Scientist: How does a nanobody grip a site where greasy side chains sit beside exposed glutamates? It has to cover the hydrocarbon without stranding a charge.

Colleague: That is the problem on this 2-haloalkanoic acid dehalogenase from Paenibacillus. The structures are computed, and every effect comes from comparing modelled interfaces rather than from measurement.

Scientist: The target sequence is: MLIDQAKEVVTVLRKKYKTGLITNGKTNIQYGKIDQIGMRNDFDIIIVSEEAGVKKPDPSIFEMACTALDVRSEECIYIGDHPMNDIEGAFRAGMETIWMQANQPWQDGLTAKPLHTIDQLSKLKELL

The starting nanobody, numbered sequentially rather than by an antibody scheme, is: EVQLVESGGGLVQAGGSLRLSCVASGITISKFLMAWYRQPPGNERDWVATIYEDLTAYADSVKGRFTVSRDNAKNTLYLQMNSLEPEDTATYYCWDNLNRIWGQGTLVTVSS

Structure prediction before any mutation:
Amino acid sequence: MLIDQAKEVVTVLRKKYKTGLITNGKTNIQYGKIDQIGMRNDFDIIIVSEEAGVKKPDPSIFEMACTALDVRSEECIYIGDHPMNDIEGAFRAGMETIWMQANQPWQDGLTAKPLHTIDQLSKLKELL
Amino acid sequence: EVQLVESGGGLVQAGGSLRLSCVASGITISKFLMAWYRQPPGNERDWVATIYEDLTAYADSVKGRFTVSRDNAKNTLYLQMNSLEPEDTATYYCWDNLNRIWGQGTLVTVSS
Repeated sequence: MLIDQAKEVVTVLRKKYKTGLITNGKTNIQYGKIDQIGMRNDFDIIIVSEEAGVKKPDPSIFEMACTALDVRSEECIYIGDHPMNDIEGAFRAGMETIWMQANQPWQDGLTAKPLHTIDQLSKLKELL
Repeated sequence: EVQLVESGGGLVQAGGSLRLSCVASGITISKFLMAWYRQPPGNERDWVATIYEDLTAYADSVKGRFTVSRDNAKNTLYLQMNSLEPEDTATYYCWDNLNRIWGQGTLVTVSS
């Protein structure tokens, strides 16, 4: 159950890490999805691109998250499934990355080098 | 205790102007993404404008008419609303993204 796995993983990781969520989309839609899965309070920061005025892969949105959490980008690991918006975007912003393989194939020409590639979120508990 | 209190709403004729204020207590607004939202009667809250450091952003429906700003010494967020239209009628809320706090809201009614 992907939803249950995500909440469980974030709950465990929050014990050791500051946590954030960055999502592209319209504010009402994205917050609605987060509320529907019950994870609104599981993140220290939530950034929705419409509300932020910038979107992934623009480095500004990743820098905004770092500022809100009071960390440097080099201290961050970004987990995402979109090779360009998530992984290349976060990598270019100075973060380490973990690529969650889903329906998006890796694109040619990207420069990011993920620390790990995973197919299940639960693997994060072992890697981090 | 963190609180956000909006003021400045009221009845205004189309074409008019209002300035809304949001006074914060328990937090320092200059450190956070702050936003204005509005809820038209019978509808969902819609994003209106954002301010974060030097960045400002606006919904398409208000660009060129509304300006968000803040006065850090007064710990106050502002929304200057010009060229008001009946479609701007709504309860306006300020929003602190980091602490997830809404204000109580201030009603703006724009008559034709």

Each design mutates the incumbent, the best binder so far, and is compared with it. Is the L33K, L55I design a weaker or stronger partner?

Colleague: Much weaker, the prediction says. Binder L33 in CDR1 packs against target E51 and A52, while L55 in CDR2 only grazes the surface. The variant has no reliable pose. Lysine may be too polar for that packing, but the two mutations can't be separated.

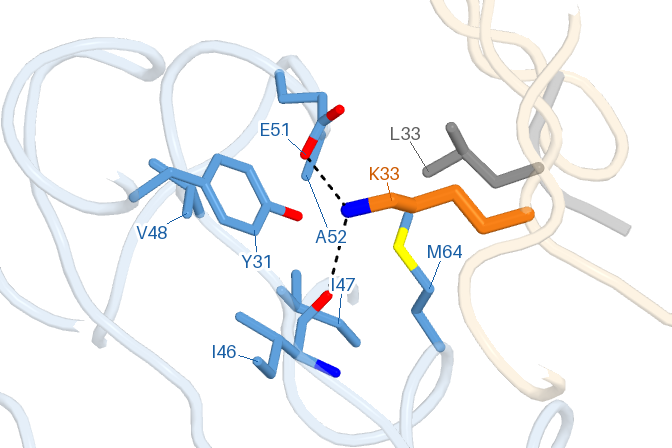
L33K near target E51 and A52, with the old side chain gray, the new one orange and target residues blue. Only one of the repeated predictions is pictured each time, with dashes for its possible hydrogen bonds; the text follows the consensus of the predictions, so the two can differ.

Scientist: Could Y52L with N97Q give a tighter hold?

Colleague: No, a far looser predicted hold. Binder Y52 in CDR2 rests on target M64 and T67. N97 in CDR3 hydrogen-bonds to target Y31, E51 and the I46 backbone. No convincing pose remains; perhaps glutamine's extra carbon misplaces the amide, or leucine covers the helix poorly.

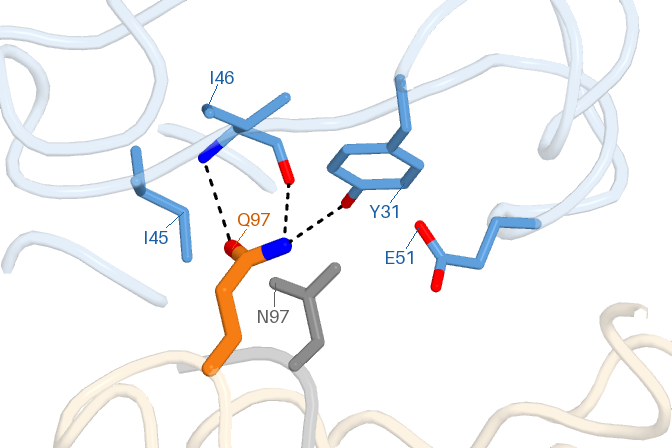
N97Q near target Y31, I46 and E51.

Scientist: Is E53D with R100Q a gain or a loss?

Colleague: A predicted gain, making it the incumbent. Binder R100 in CDR3 bonds to the backbone of target R40 and F43 and packs on I46; glutamine simply hydrogen-bonds to R40. In CDR2, D53 gives up a faint touch on target T67. Removing a positive charge beside the target's arginine may help, though neither mutation is isolated.

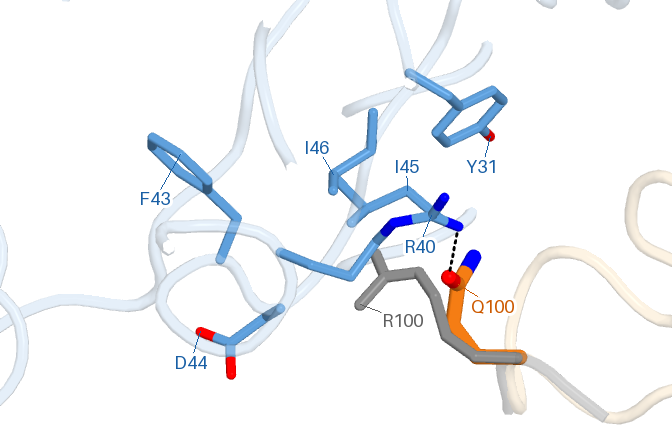
R100Q near target R40, F43 and I46.

Scientist: With L55K and T56G, is binding tightened or loosened?

Colleague: Tightened, in the model, so both carry forward. Neither CDR2 position has a steady target contact before or after, and binder L33 stops packing on target E51. The contacts don't explain the gain.

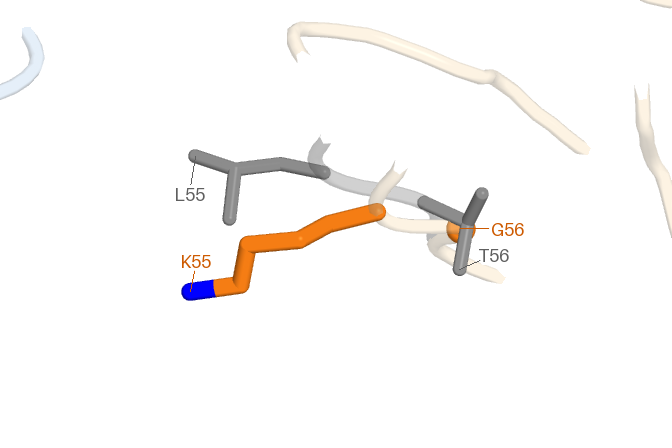
L55K and T56G, with no target residue close enough to draw.

Scientist: Is the T50R, A57R design weaker or stronger?

Colleague: Far weaker, as modelled. Binder T50 in CDR2 packs on target E51 and bonds to its backbone; arginine bonds to the A52 backbone instead. R57 packs and bonds at target G53, which alanine only brushes. Binder L33 and W95 gain packing, but framework Y37 loses its hydrogen bond to target E51, and W47 its packing there. The long arginines may disturb the fit around that glutamate.

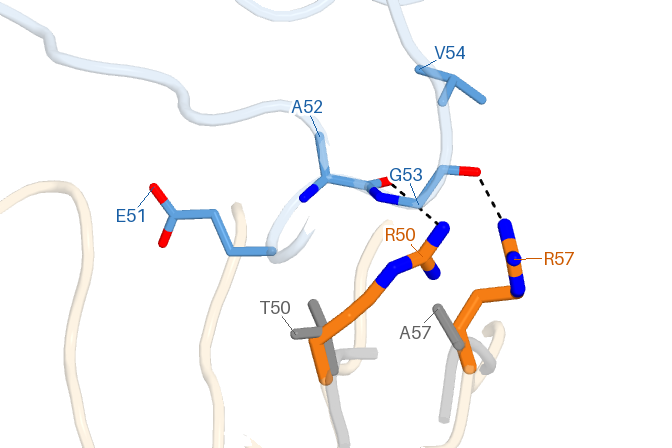
T50R and A57R near target E51, A52 and G53.

Scientist: Could A57Y with N97Y tighten the hold?

Colleague: No, the computed hold is much looser, with no dependable pose. Both small side chains become rings, and tyrosine probably can't reproduce binder N97's bonds to target Y31, E51 and I46.

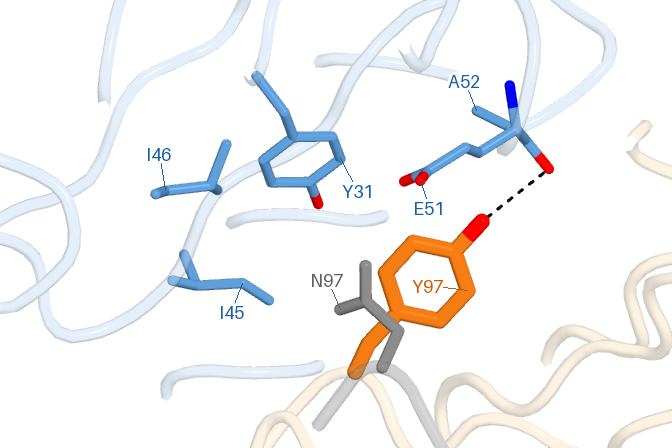
N97Y near target Y31, I46 and E51.

Scientist: Do F32I and Y52W make a gain or a loss?

Colleague: A large predicted loss. In the incumbent, binder F32 in CDR1 packs on target I45, I47, M64 and A68, a hydrophobic patch spanning strand and helix. Isoleucine makes no steady contact. W52 covers target E63, M64 and T67, where tyrosine now covers only M64, and binder L33 and L98 add packing. Those additions apparently can't replace the phenyl ring.

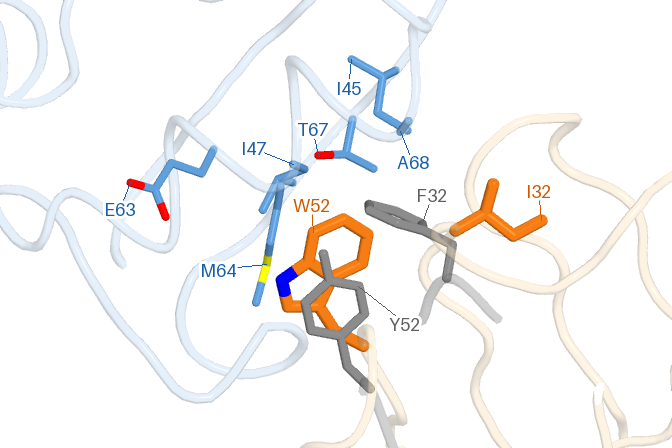
F32I and Y52W near target I45, I47, M64 and T67.

Scientist: Do L33R and Y52F tighten or loosen binding?

Colleague: They loosen it sharply in the prediction, leaving no credible pose. Binder L33's contact with target A52 is nonpolar, so a charge may suit it poorly. The ring over target M64 also loses its hydroxyl, which confounds the reading.

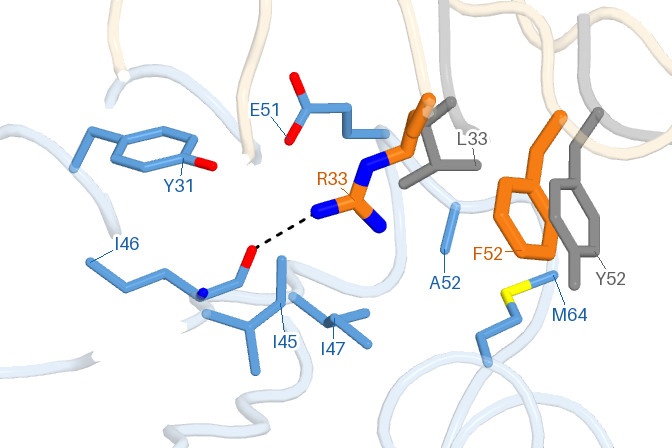
L33R and Y52F near target A52 and M64.

Scientist: Is the F32Y, L33M design a weaker or stronger partner?

Colleague: Weaker, the model suggests. Binder M33 keeps target A52 and adds E51, but Y32 has no steady contact with the hydrophobic patch. Burying a hydroxyl there may be costly.

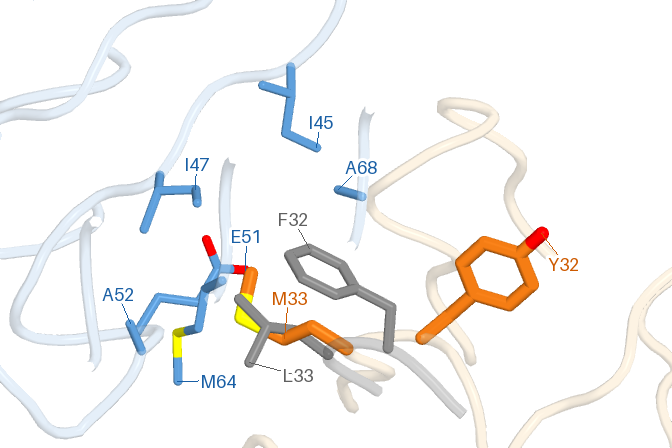
F32Y and L33M near target I45, I47, E51 and A52.

Scientist: Could I29L with K31R give a tighter hold?

Colleague: Yes, a tighter predicted hold, and this becomes the incumbent. Both are conservative CDR1 changes with no steady target contact before or after. An effect on loop shape is conceivable, but the contacts offer no explanation.

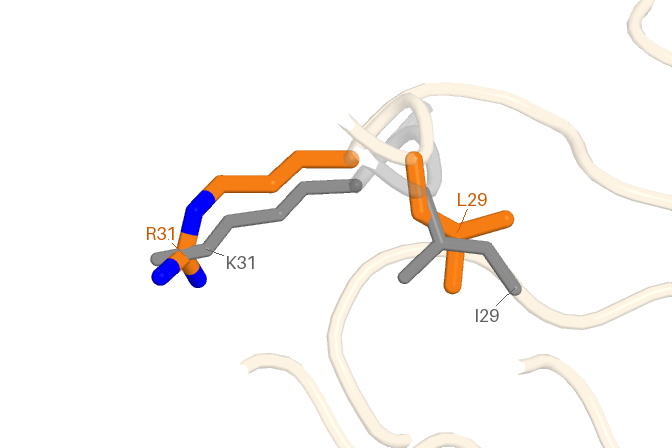
I29L and K31R, with no target residue near enough to show.

Scientist: And T50R with W95H, gain or loss?

Colleague: A loss, as computed. Binder R50 again trades target E51 for the A52 backbone. In CDR3, H95 keeps tryptophan's hydrogen bond to target E51 and packs on Y31. Binder A35 and Y37 gain packing on target E51, but framework D46 loses its bond to target N28. Arginine's shifted backbone bond recurs, so it is a plausible cause.

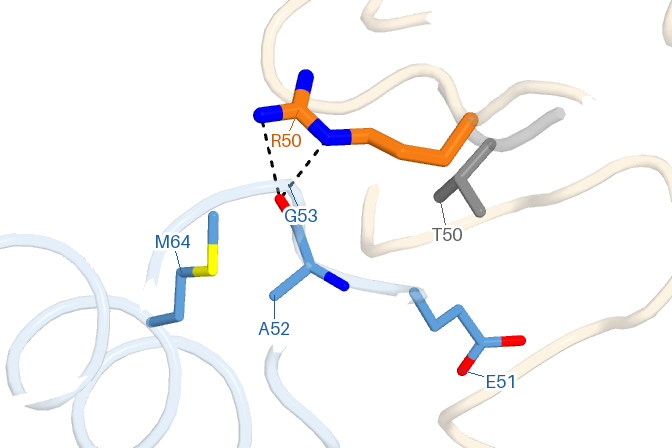
T50R near target E51 and A52.

Scientist: With F32Y and L33V, is binding tightened or loosened?

Colleague: Greatly loosened, by the model's account, with no trustworthy pose. The hydroxyl again may not suit the hydrophobic patch, and shorter valine may fall short of target A52.

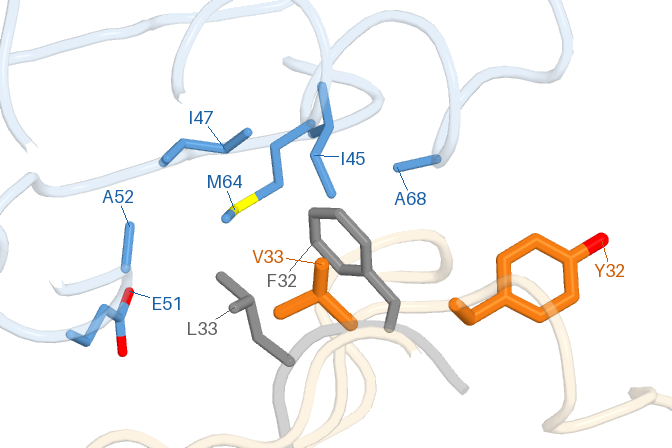
F32Y and L33V near target I45, I47 and A52.

Scientist: Is the Y52K, L98P design weaker or stronger?

Colleague: Predicted to be much weaker, and its pose is uncertain. Lysine removes the ring lying on target M64. Binder L98 only skims target I45 and A68, but proline could bend CDR3 right beside N97.

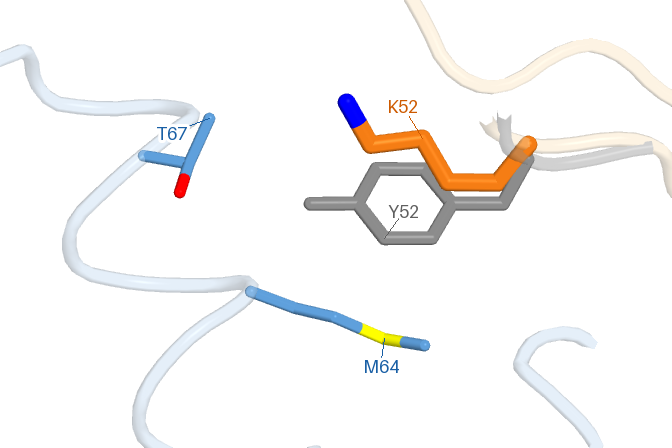
Y52K near target M64 and T67, with the variant laid onto the earlier design's pose.

Scientist: Could F32Y with L98Y tighten the hold?

Colleague: No, the expected hold is far looser, and no clear pose emerges. Both binder positions face target I45 and A68, so two tyrosines may bring too much bulk and polarity.

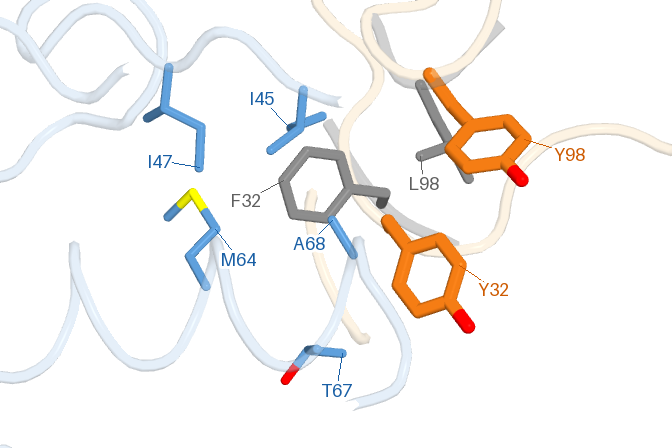
F32Y and L98Y near target I45, I47 and A68.

Scientist: Is F32I with Y52F a gain or a loss?

Colleague: A heavy modelled loss. Binder F52 packs on target M64 and T67, yet I32 again misses the patch. Binder Y37 gains a bond to target T27, while D46 loses its bond to target N28. Since I32 fares badly beside either new ring, it is the likelier cause.

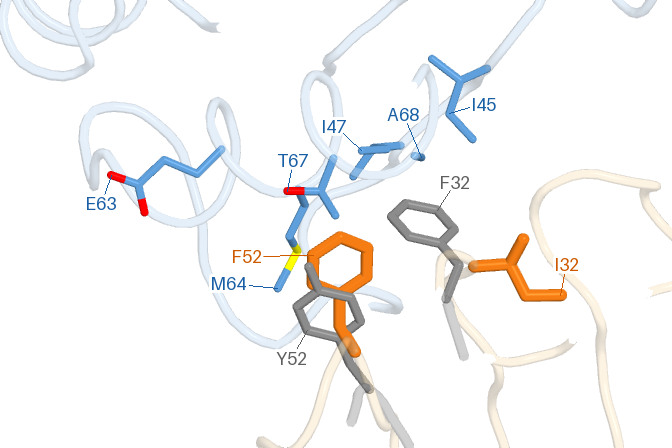
F32I and Y52F near target I45, I47, M64 and T67.

Scientist: Do F32W and N97W tighten or loosen binding?

Colleague: They loosen it markedly in the prediction, with no settled pose. Tryptophan may be too large for binder F32's place, and it lacks the amide that binder N97 offers to target Y31, E51 and I46.

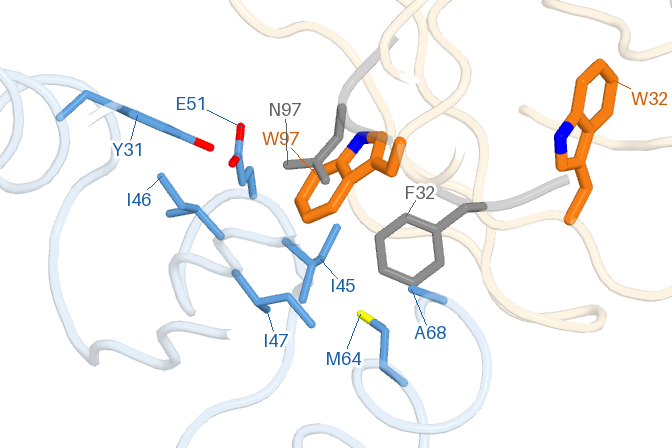
F32W and N97W near target Y31, I46, I47 and E51.

Scientist: Is the L33I, T50Y design a weaker or stronger partner?

Colleague: Far weaker, as computed, and it can't be placed reliably. Tyrosine probably crowds the spot where binder T50 meets the target E51 backbone, and isoleucine's branching may alter packing on target A52.

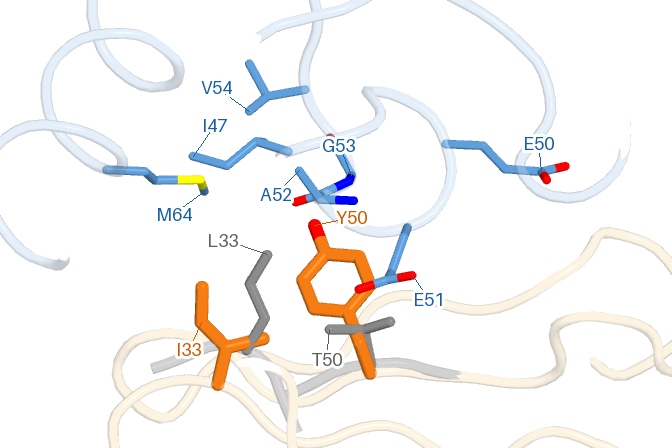
L33I and T50Y near target E51 and A52, with the variant laid onto the earlier design's pose.

Scientist: Which design is best overall?

Colleague: The one carrying I29L, K31R, E53D, L55K, T56G and R100Q. It is predicted to bind far better than the start, with moderate confidence in the interface. Its sequence is: EVQLVESGGGLVQAGGSLRLSCVASGITLSRFLMAWYRQPPGNERDWVATIYDDKGAYADSVKGRFTVSRDNAKNTLYLQMNSLEPEDTATYYCWDNLNQIWGQGTLVTVSS

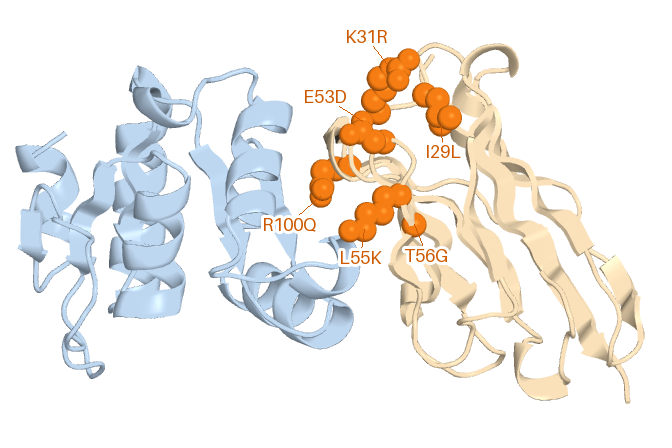
The final complex, target pale blue and binder pale orange, with side chains that differ from the start as orange spheres.

Scientist: What does this target want from a binder?

Colleague: The predictions favor phenylalanine at binder 32 on target I45, I47, M64 and A68, flanked by leucine at 33 on target A52 and tyrosine at 52 on target M64. They favor surrounding target E51 with neutral hydrogen-bond partners: binder Y37, W95, and the compact T50 and N97. Binder W47 packs alongside, while D46 bonds to target N28 and Q100 to target R40.

Mutations always come in pairs, so individual preferences are inferences. Still, the predictions argue against resizing or hydroxylating binder F32, adding charge at 33, or adding bulk at 50 and 97. The gains come from changes at the rim or away from the target, with the core residues left in place.